The target was a YopX family protein from Paenibacillus.

Target sequence: MRDIKFRGKPINGTGWVYGYYVYQFEIGYYSQGYTDVPPRVHYIFGDKGDFCEVDPATVGQYVNYYGIEFYNGDIMLIACDCDSEYGCTHNDGIYTVVWNKETAGYALKSQSNGRLYPLDEYGEENMHVAGNIYDNPELLKLG

Starting minibinder sequence: GEEDEEDEEVIYVVDIVILVPKSEKEPNVAIPILFPDVTKKGLEELRKEKPEIIKEALEEYFKNN

In silico complex, binder last:
């Protein structure tokens, strides 16, 4: 079974770890009536049972869209190849991969106008993963 | 007592959430594992057992799905 997985950056290391995303809440109730709610702890749980604390801001889900593999938070370059002079209003440019809760699907967020566009408005042949917002923030300035 | 020793008594609620992708077009499934009455000593034991607890929950999920 080939499961879709997550990635995250270790808090005490470099690079990426891959696996299932796990997070934990702890709420302490003291006899005086005080409560203690420390920050959540976030982990990637790997295939070999390894357990790595990660920065939650870097956590992203793996996606395979018609053979184009990427993660949430990746930077996508779009080069549209339209047959019609009047049919191409979907702009070549720089996008980031995000989850759109309203459509329950991944979308491309335009760097130029901040709007979300569903993946099916683009052909996979026009999609090129260029990096991600964590390792390659400079790519977002080119758009 | 006037000392804070009795005030160190604490009960934890611990909620561990595993996110499992269902498919690329569906929302993730959340598997919560709730421990409602955990003592301070119980937290230490839970920390040691957590990887096995998560592994077993994932195995059970995939056995049934």
């Amino acid at each position: 079974m080939r499961d879709i997985k997550f990635r995250g950056k270790p808090i005490n290391g470099t690079g990426w770890v891959y696996g299932y995303y796990v997070y934990q809440f702890e709420i302490g109730y003291y006899s005086q009536g005080y409560t203690d709610v420390p920050p959540r702890v976030h982990y990637i749980f790997g295939d070999k049972g390894d357990f790595c604390e990660v920065d939650p801001a870097t956590v992203g889900q793996y996606v395979n869209y018609y053979g184009i593999e990427f993660y949430n938070g990746d930077i996508m370059l779009i080069a549209c190849d339209c047959d019609s002079e009047y049919g191409c209003t979907h702009n070549d440019g720089i996008y980031t991969v995000v989850w759109n809760k309203e459509t329950a699907g991944y979308a491309l967020k335009s760097q130029s106008n901040g709007r979300l566009y569903p993946l099916d408005e683009y052909g996979e042949e026009n999609m090129h993963v260029a990096g991600n917002i964590y390792d390659n923030p400079e790519l977002l300035k080119l758009g | 007592g006037e000392e804070d020793e009795e005030d160190e008594e604490v009960i934890y609620v611990v909620d561990i959430v595993i996110l499992v992708p269902k498919s690329e077009k569906e929302p993730n499934v959340a598997i919560p594992i709730l421990f409602p009455d955990v003592t301070k000593k119980g937290l230490e034991e839970l920390r040691k057992e957590k990887p096995e607890i998560i592994k077993e929950a994932l195995e059970e999920y995939f056995k049934n799905n």

Nothing was tested at the bench, so every structure and every effect on binding is a model's prediction.

The first step edited the binder with D7->Q, E9->I and V17->L. The variant's predicted binding fell short of the starting design's. Binder E9 had made a backbone hydrogen bond with target S31, whereas isoleucine lay against target G28 and Y30 without that bond. Q7 only grazed the target, and L17 kept valine's backbone bond and packing with target Y23. Binder K50 also lost its hydrogen bond to target Y43. The new packing may not have repaid the lost bonds.

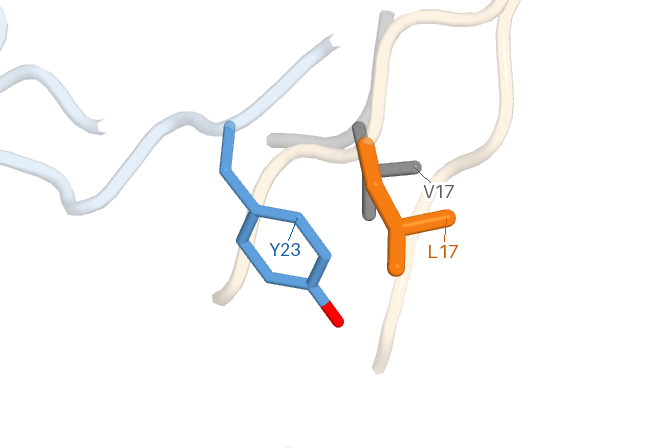
V17->L beside target Y23, with the old side chain in gray, the new one in orange and target residues in blue. Throughout, dashed lines are the polar contacts of just the one model drawn; a bond that most other predictions lack is treated as absent in the text.

The next step tried E9->D and N28->Y on the starting design. The model estimated that the pair diminished binding. The shorter D9 merely brushed target Y29, Y30 and S31, and the backbone bond to S31 was gone. Binder N28 had hydrogen-bonded to target Q61, but tyrosine found no lasting partner. Either loss could have contributed.

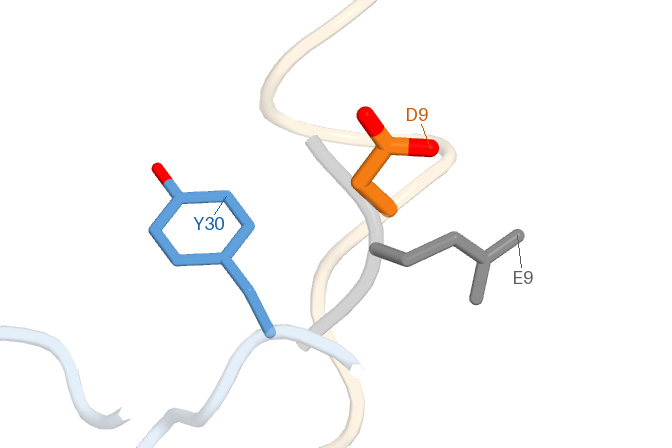
E9->D with target Y30.

I16->L, K25->A and K55->R followed, and the prediction suggested poorer binding. Binder L16 rested on target Q24 as isoleucine had, A25 gave up a faint touch on target A104, and R55 only skimmed target F45, where lysine had packed. Leucine suits a strand less well than beta-branched isoleucine does, a possible cost that the contacts would not show.

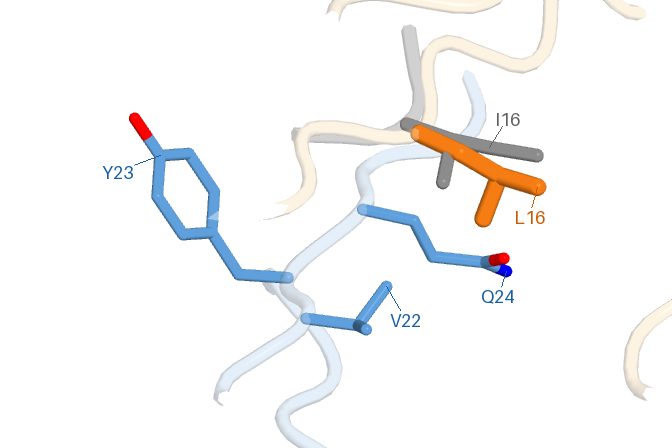
I16->L with target V22, Y23 and Q24.

With V17->Y and P51->N, the binder ended up binding far worse in the model. V17 had both bonded to and packed against target Y23, while P51, in the binder's helix, had lightly touched target F45. The variant could not be placed reliably, so its new contacts were unknown. A large ring may have been hard to fit at position 17.

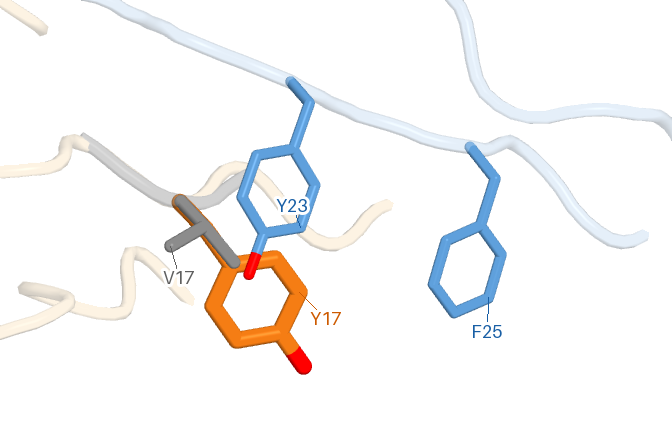
V17->Y with target Y23 and F25.

Were I16->Y and P21->M adopted, the target was expected to be held much more weakly. Binder I16 had leaned on target Q24, and P21 on target I4 and F6. No dependable binding arrangement emerged. Extra bulk at 16 or the loss of proline's rigid ring at 21 could have disturbed the strand.

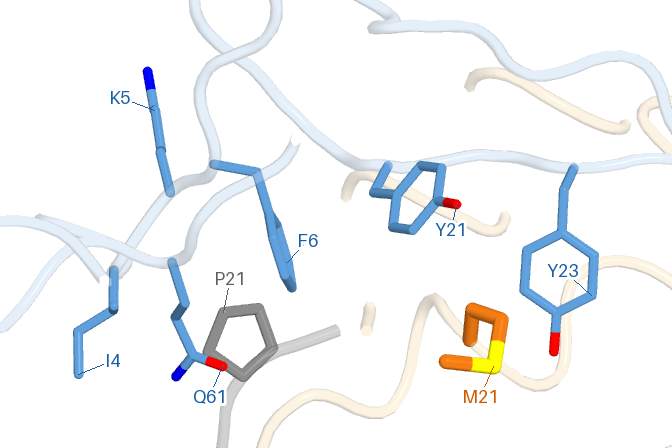
P21->M laid onto the earlier design's pose, with target I4, K5, F6, Y21, Y23 and Q61.

The next variant carried L19->V and I54->V, and the computed verdict was stabilizing for binding. Binder V19 retained leucine's packing with target F6, Y21 and Y23 and its backbone bond to Y21. In the helix, V54 stayed on target F45 and F51 but no longer reached target V22. Binder F62 also left target M1. These contacts did not explain the gain, though valine's preference for strands may have helped at 19. Both edits were carried forward in the best design so far.

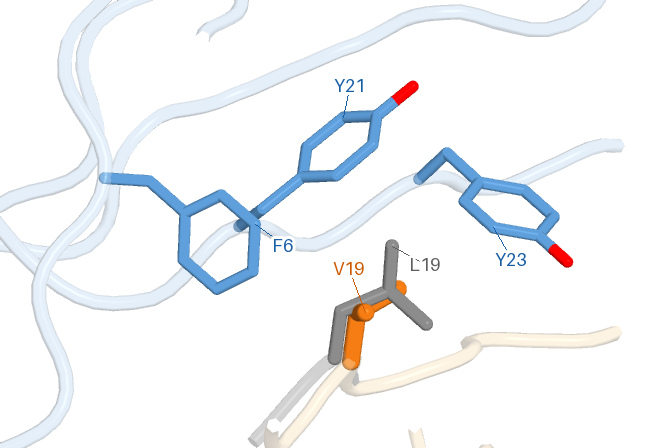
L19->V with target F6, Y21 and Y23.

The variant with V10->E, I11->V and E26->P underperformed the best design so far in predicted binding. Binder E10 kept valine's contact with target Y30 but lost G28. V11 held its backbone bond to target Y29 and added packing there, and P26 settled against target W99 and Y106, where glutamate had only grazed W99. However, binder E9 lost its backbone bond to target S31. A looser start to the strand may have outweighed the added packing.

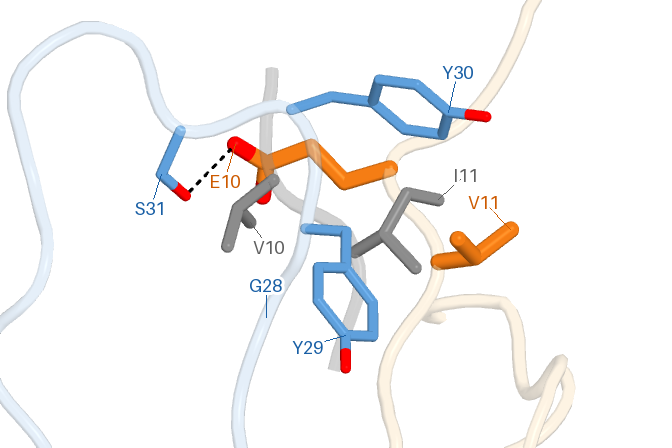
V10->E and I11->V with target G28, Y29, Y30 and S31.

For V17->L, L58->E and F62->Y, the model estimated a steep drop in binding and gave no trustworthy complex. Binder V17 had paired with target Y23, L58 had packed against target Y20 and F45, and F62 against Y20. Since L17 had kept its contacts in the first step, it was unlikely to be the whole cause. Placing glutamate's charge against two aromatic rings was a plausible cost.

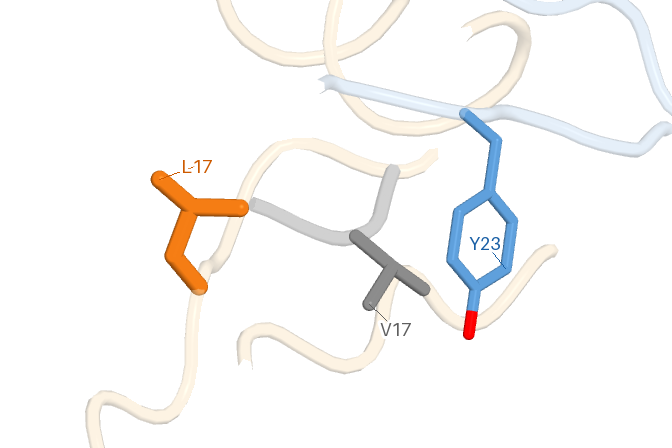
V17->L laid onto the earlier design's pose, with target Y23.

Modelling V17->R, K25->L and E26->N suggested far poorer binding, with the binder's position left uncertain. Binder K25 and E26 had made only glancing contacts, with target A104 and W99 respectively, so V17 had the most to lose. Every variant replacing it had fared worse, hinting that a compact, beta-branched residue suited target Y23, although it was never edited alone.

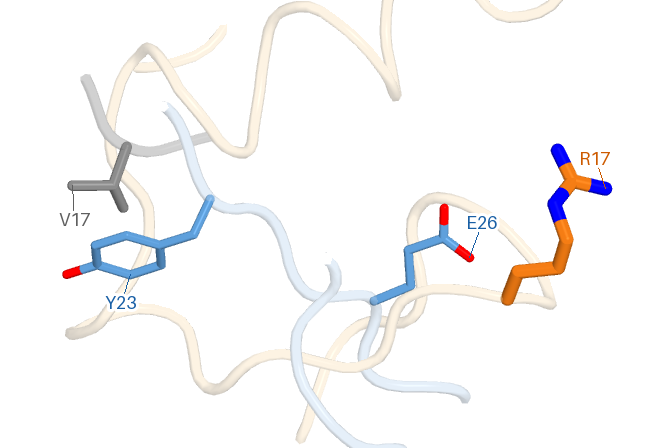
V17->R laid onto the earlier design's pose, with target Y23 and E26.

As for S23->D and N28->V, predicted binding ended up much worse, and the model settled on no convincing placement. In the best design so far, binder S23 had just brushed target R2, and N28 target F6 and Q61. Such light contacts did not account for so large a drop. The edits may instead have changed the shape of the binder's loop.

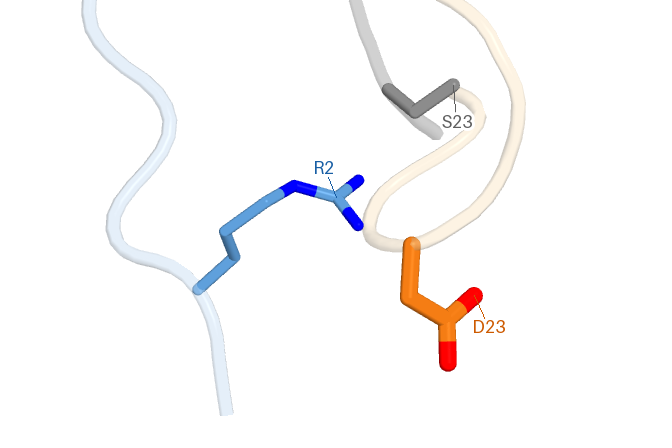
S23->D laid onto the earlier design's pose, with target R2.

With Y12->A, I18->V and K25->M, the target was predicted to be held far more weakly. Binder Y12 had covered target G28, I18 had packed against target V22, and K25 had been marginal. The new contacts could not be established. Glycine has no side chain and leaves room for a ring to lie over the backbone, so trimming tyrosine to alanine may have removed useful cover.

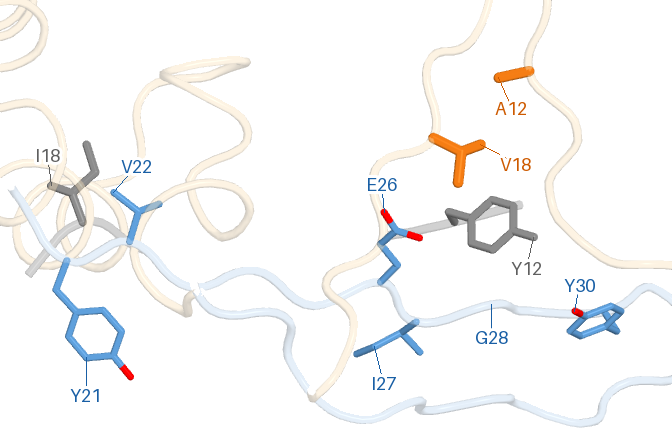
Y12->A and I18->V laid onto the earlier design's pose, with target Y21, V22, E26, I27, G28 and Y30.

V13->L and L58->V came next, and were computed to destabilize binding. Binder L13 kept the backbone bond to target I27, but its packing moved from target Y29 to I27. V58 still met target Y20 but lost F45. The hydrogen bonding to target S31 shifted from binder E9 to E8. Valine may have been too short to span both rings at 58, and it is also less at home in a helix than leucine.

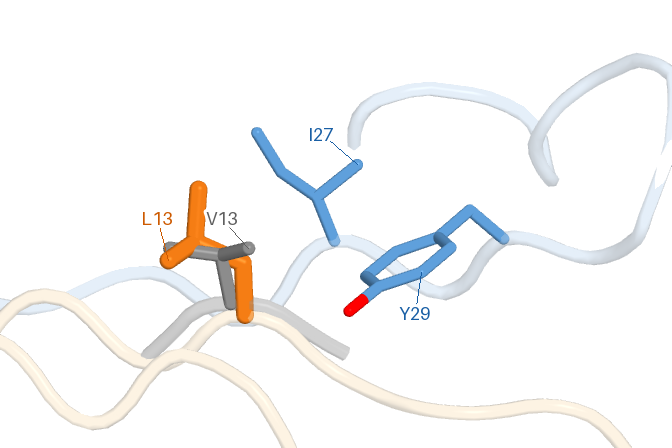
V13->L with target I27 and Y29.

The D15->F and E24->R variant trailed the best design so far by a wide margin in predicted binding. Binder D15 had made a backbone bond and packed with target F25, while E24 had lightly touched target A104. A second ring beside F25 might have stacked with it, but the model found no reliable fit. The added bulk and the removal of two negative charges were both possible causes.

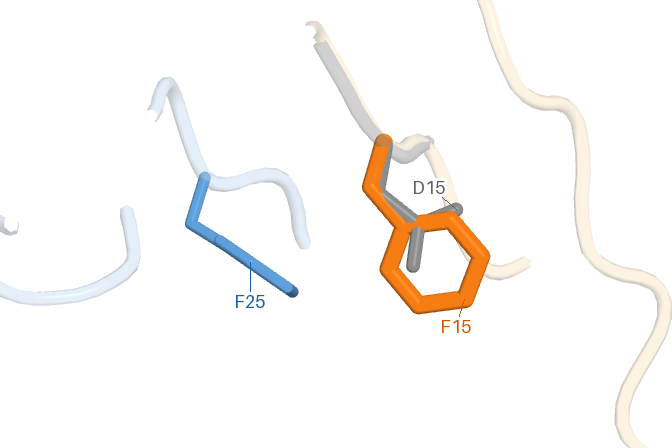
D15->F laid onto the earlier design's pose, with target F25.

The model estimated that S23->R and L58->Y greatly diminished binding. Binder R23 grazed target W99 and A104, whereas serine had grazed R2. Y58 kept target Y20 but lost F45. Nearby, binder V54 traded target F51 for V22 and P51 packed onto F45, while E9 lost its bond to target S31. The larger ring may have shifted the helix. Like valine, it failed to reproduce leucine's contact with both aromatics.

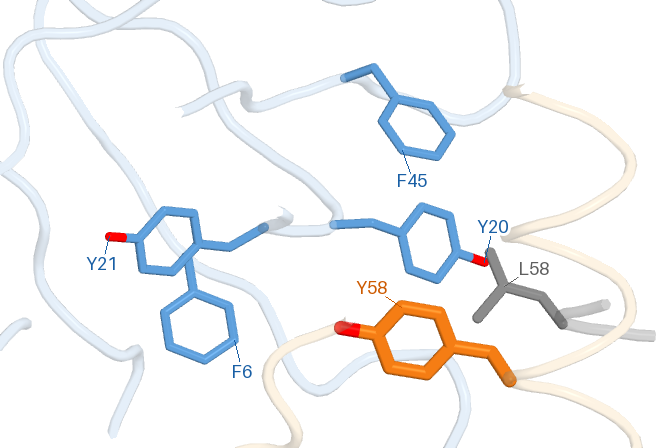
L58->Y with target F6, Y20, Y21 and F45.

Another step combined D15->E, K25->G and P27->G, and the calculation suggested better binding. Binder E15 kept the backbone bond to target F25 but no longer packed on it, and G25 had no lasting contact. P27 had made no stable contact either, but G27 hydrogen-bonded through its backbone to target Q61. Binder E26 now packed against target W99 and G105, and V20 against target Y20. Glycine is flexible and has the backbone NH that proline lacks, so the loop may have been freed to settle onto the target. No edit could be credited separately, and all three were carried forward in the best design so far.

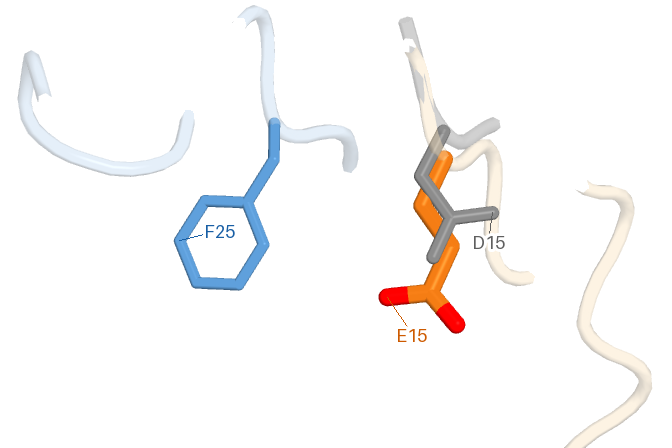
D15->E with target F25.

With Y12->R and I16->S, the binder came out binding far worse in the prediction, without a credible placement. The edits removed the ring over target G28 and the branched side chain against target Q24. Arginine and serine would have offered less nonpolar cover, consistent with the earlier setbacks at both positions, though the two effects could not be separated.

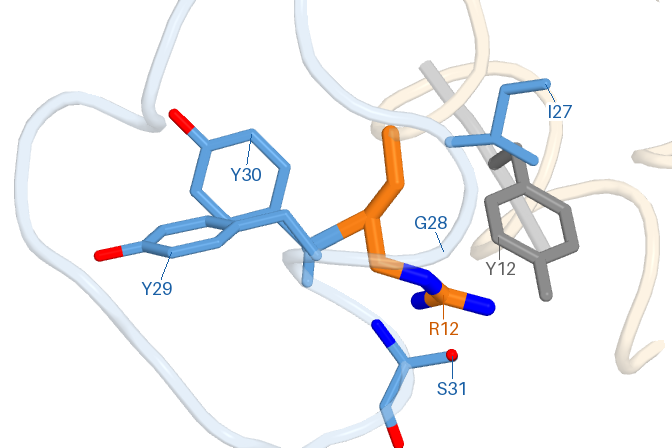
Y12->R with target I27, G28, Y29, Y30 and S31.

Were N28->S, K55->R and F62->Y adopted, the target was expected to be held about equally tightly. Binder N28 had packed against target F6 and hydrogen-bonded to Q61, and serine only brushed both. R55 packed against target F45, which lysine had been grazing, and Y62 kept phenylalanine's contact with target Y20. Binder E9 lost its bond to target S31. Gains and losses may have cancelled, and the edits were not kept. Evidently R55 and Y62, both seen in poorer variants, could be tolerated in this setting.

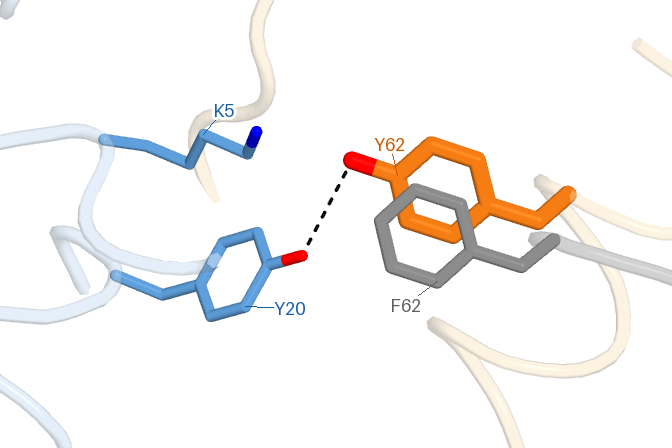
F62->Y with target K5 and Y20.

The best design overall carried D15->E, L19->V, K25->G, P27->G and I54->V. It was predicted to bind far better than the starting design, with a confidently modelled interface.

Final sequence: GEEDEEDEEVIYVVEIVIVVPKSEGEGNVAIPILFPDVTKKGLEELRKEKPEIVKEALEEYFKNN

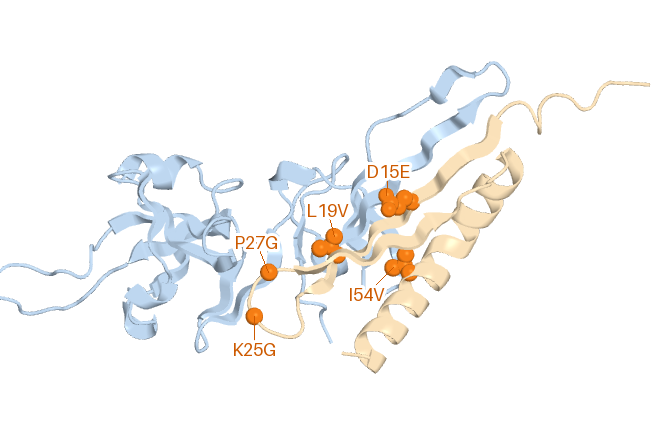
The whole final complex, with the target in pale blue, the binder in pale orange and the side chains that differ from the start as orange spheres.

Above all, the predictions favored a binder strand running along the target's own, with backbone hydrogen bonds from binder positions 9, 11, 13, 15, 17 and 19 to target S31, Y29, I27, F25, Y23 and Y21. Compact, beta-branched side chains suited much of it: valine at 13 against target Y29, isoleucine at 16 against Q24, and valine at 17 and 19 around Y23. Tyrosine at binder 12 covered target G28, and an acidic residue was accepted at 15.

In the binder's helix, the predictions favored valine at 54 against target F45 and F51, leucine at 58 spanning Y20 and F45, and either phenylalanine or tyrosine at 62 against Y20. In the loop, they favored glycines at binder 25 and 27, with E26 against target W99 and a small polar residue at 28 near target Q61.

The predictions disfavored variants with larger side chains at binder 17, an aromatic at 15, or replacements for Y12, I16, S23 or L58. Because edits always came in groups, these preferences remained inferences about individual positions.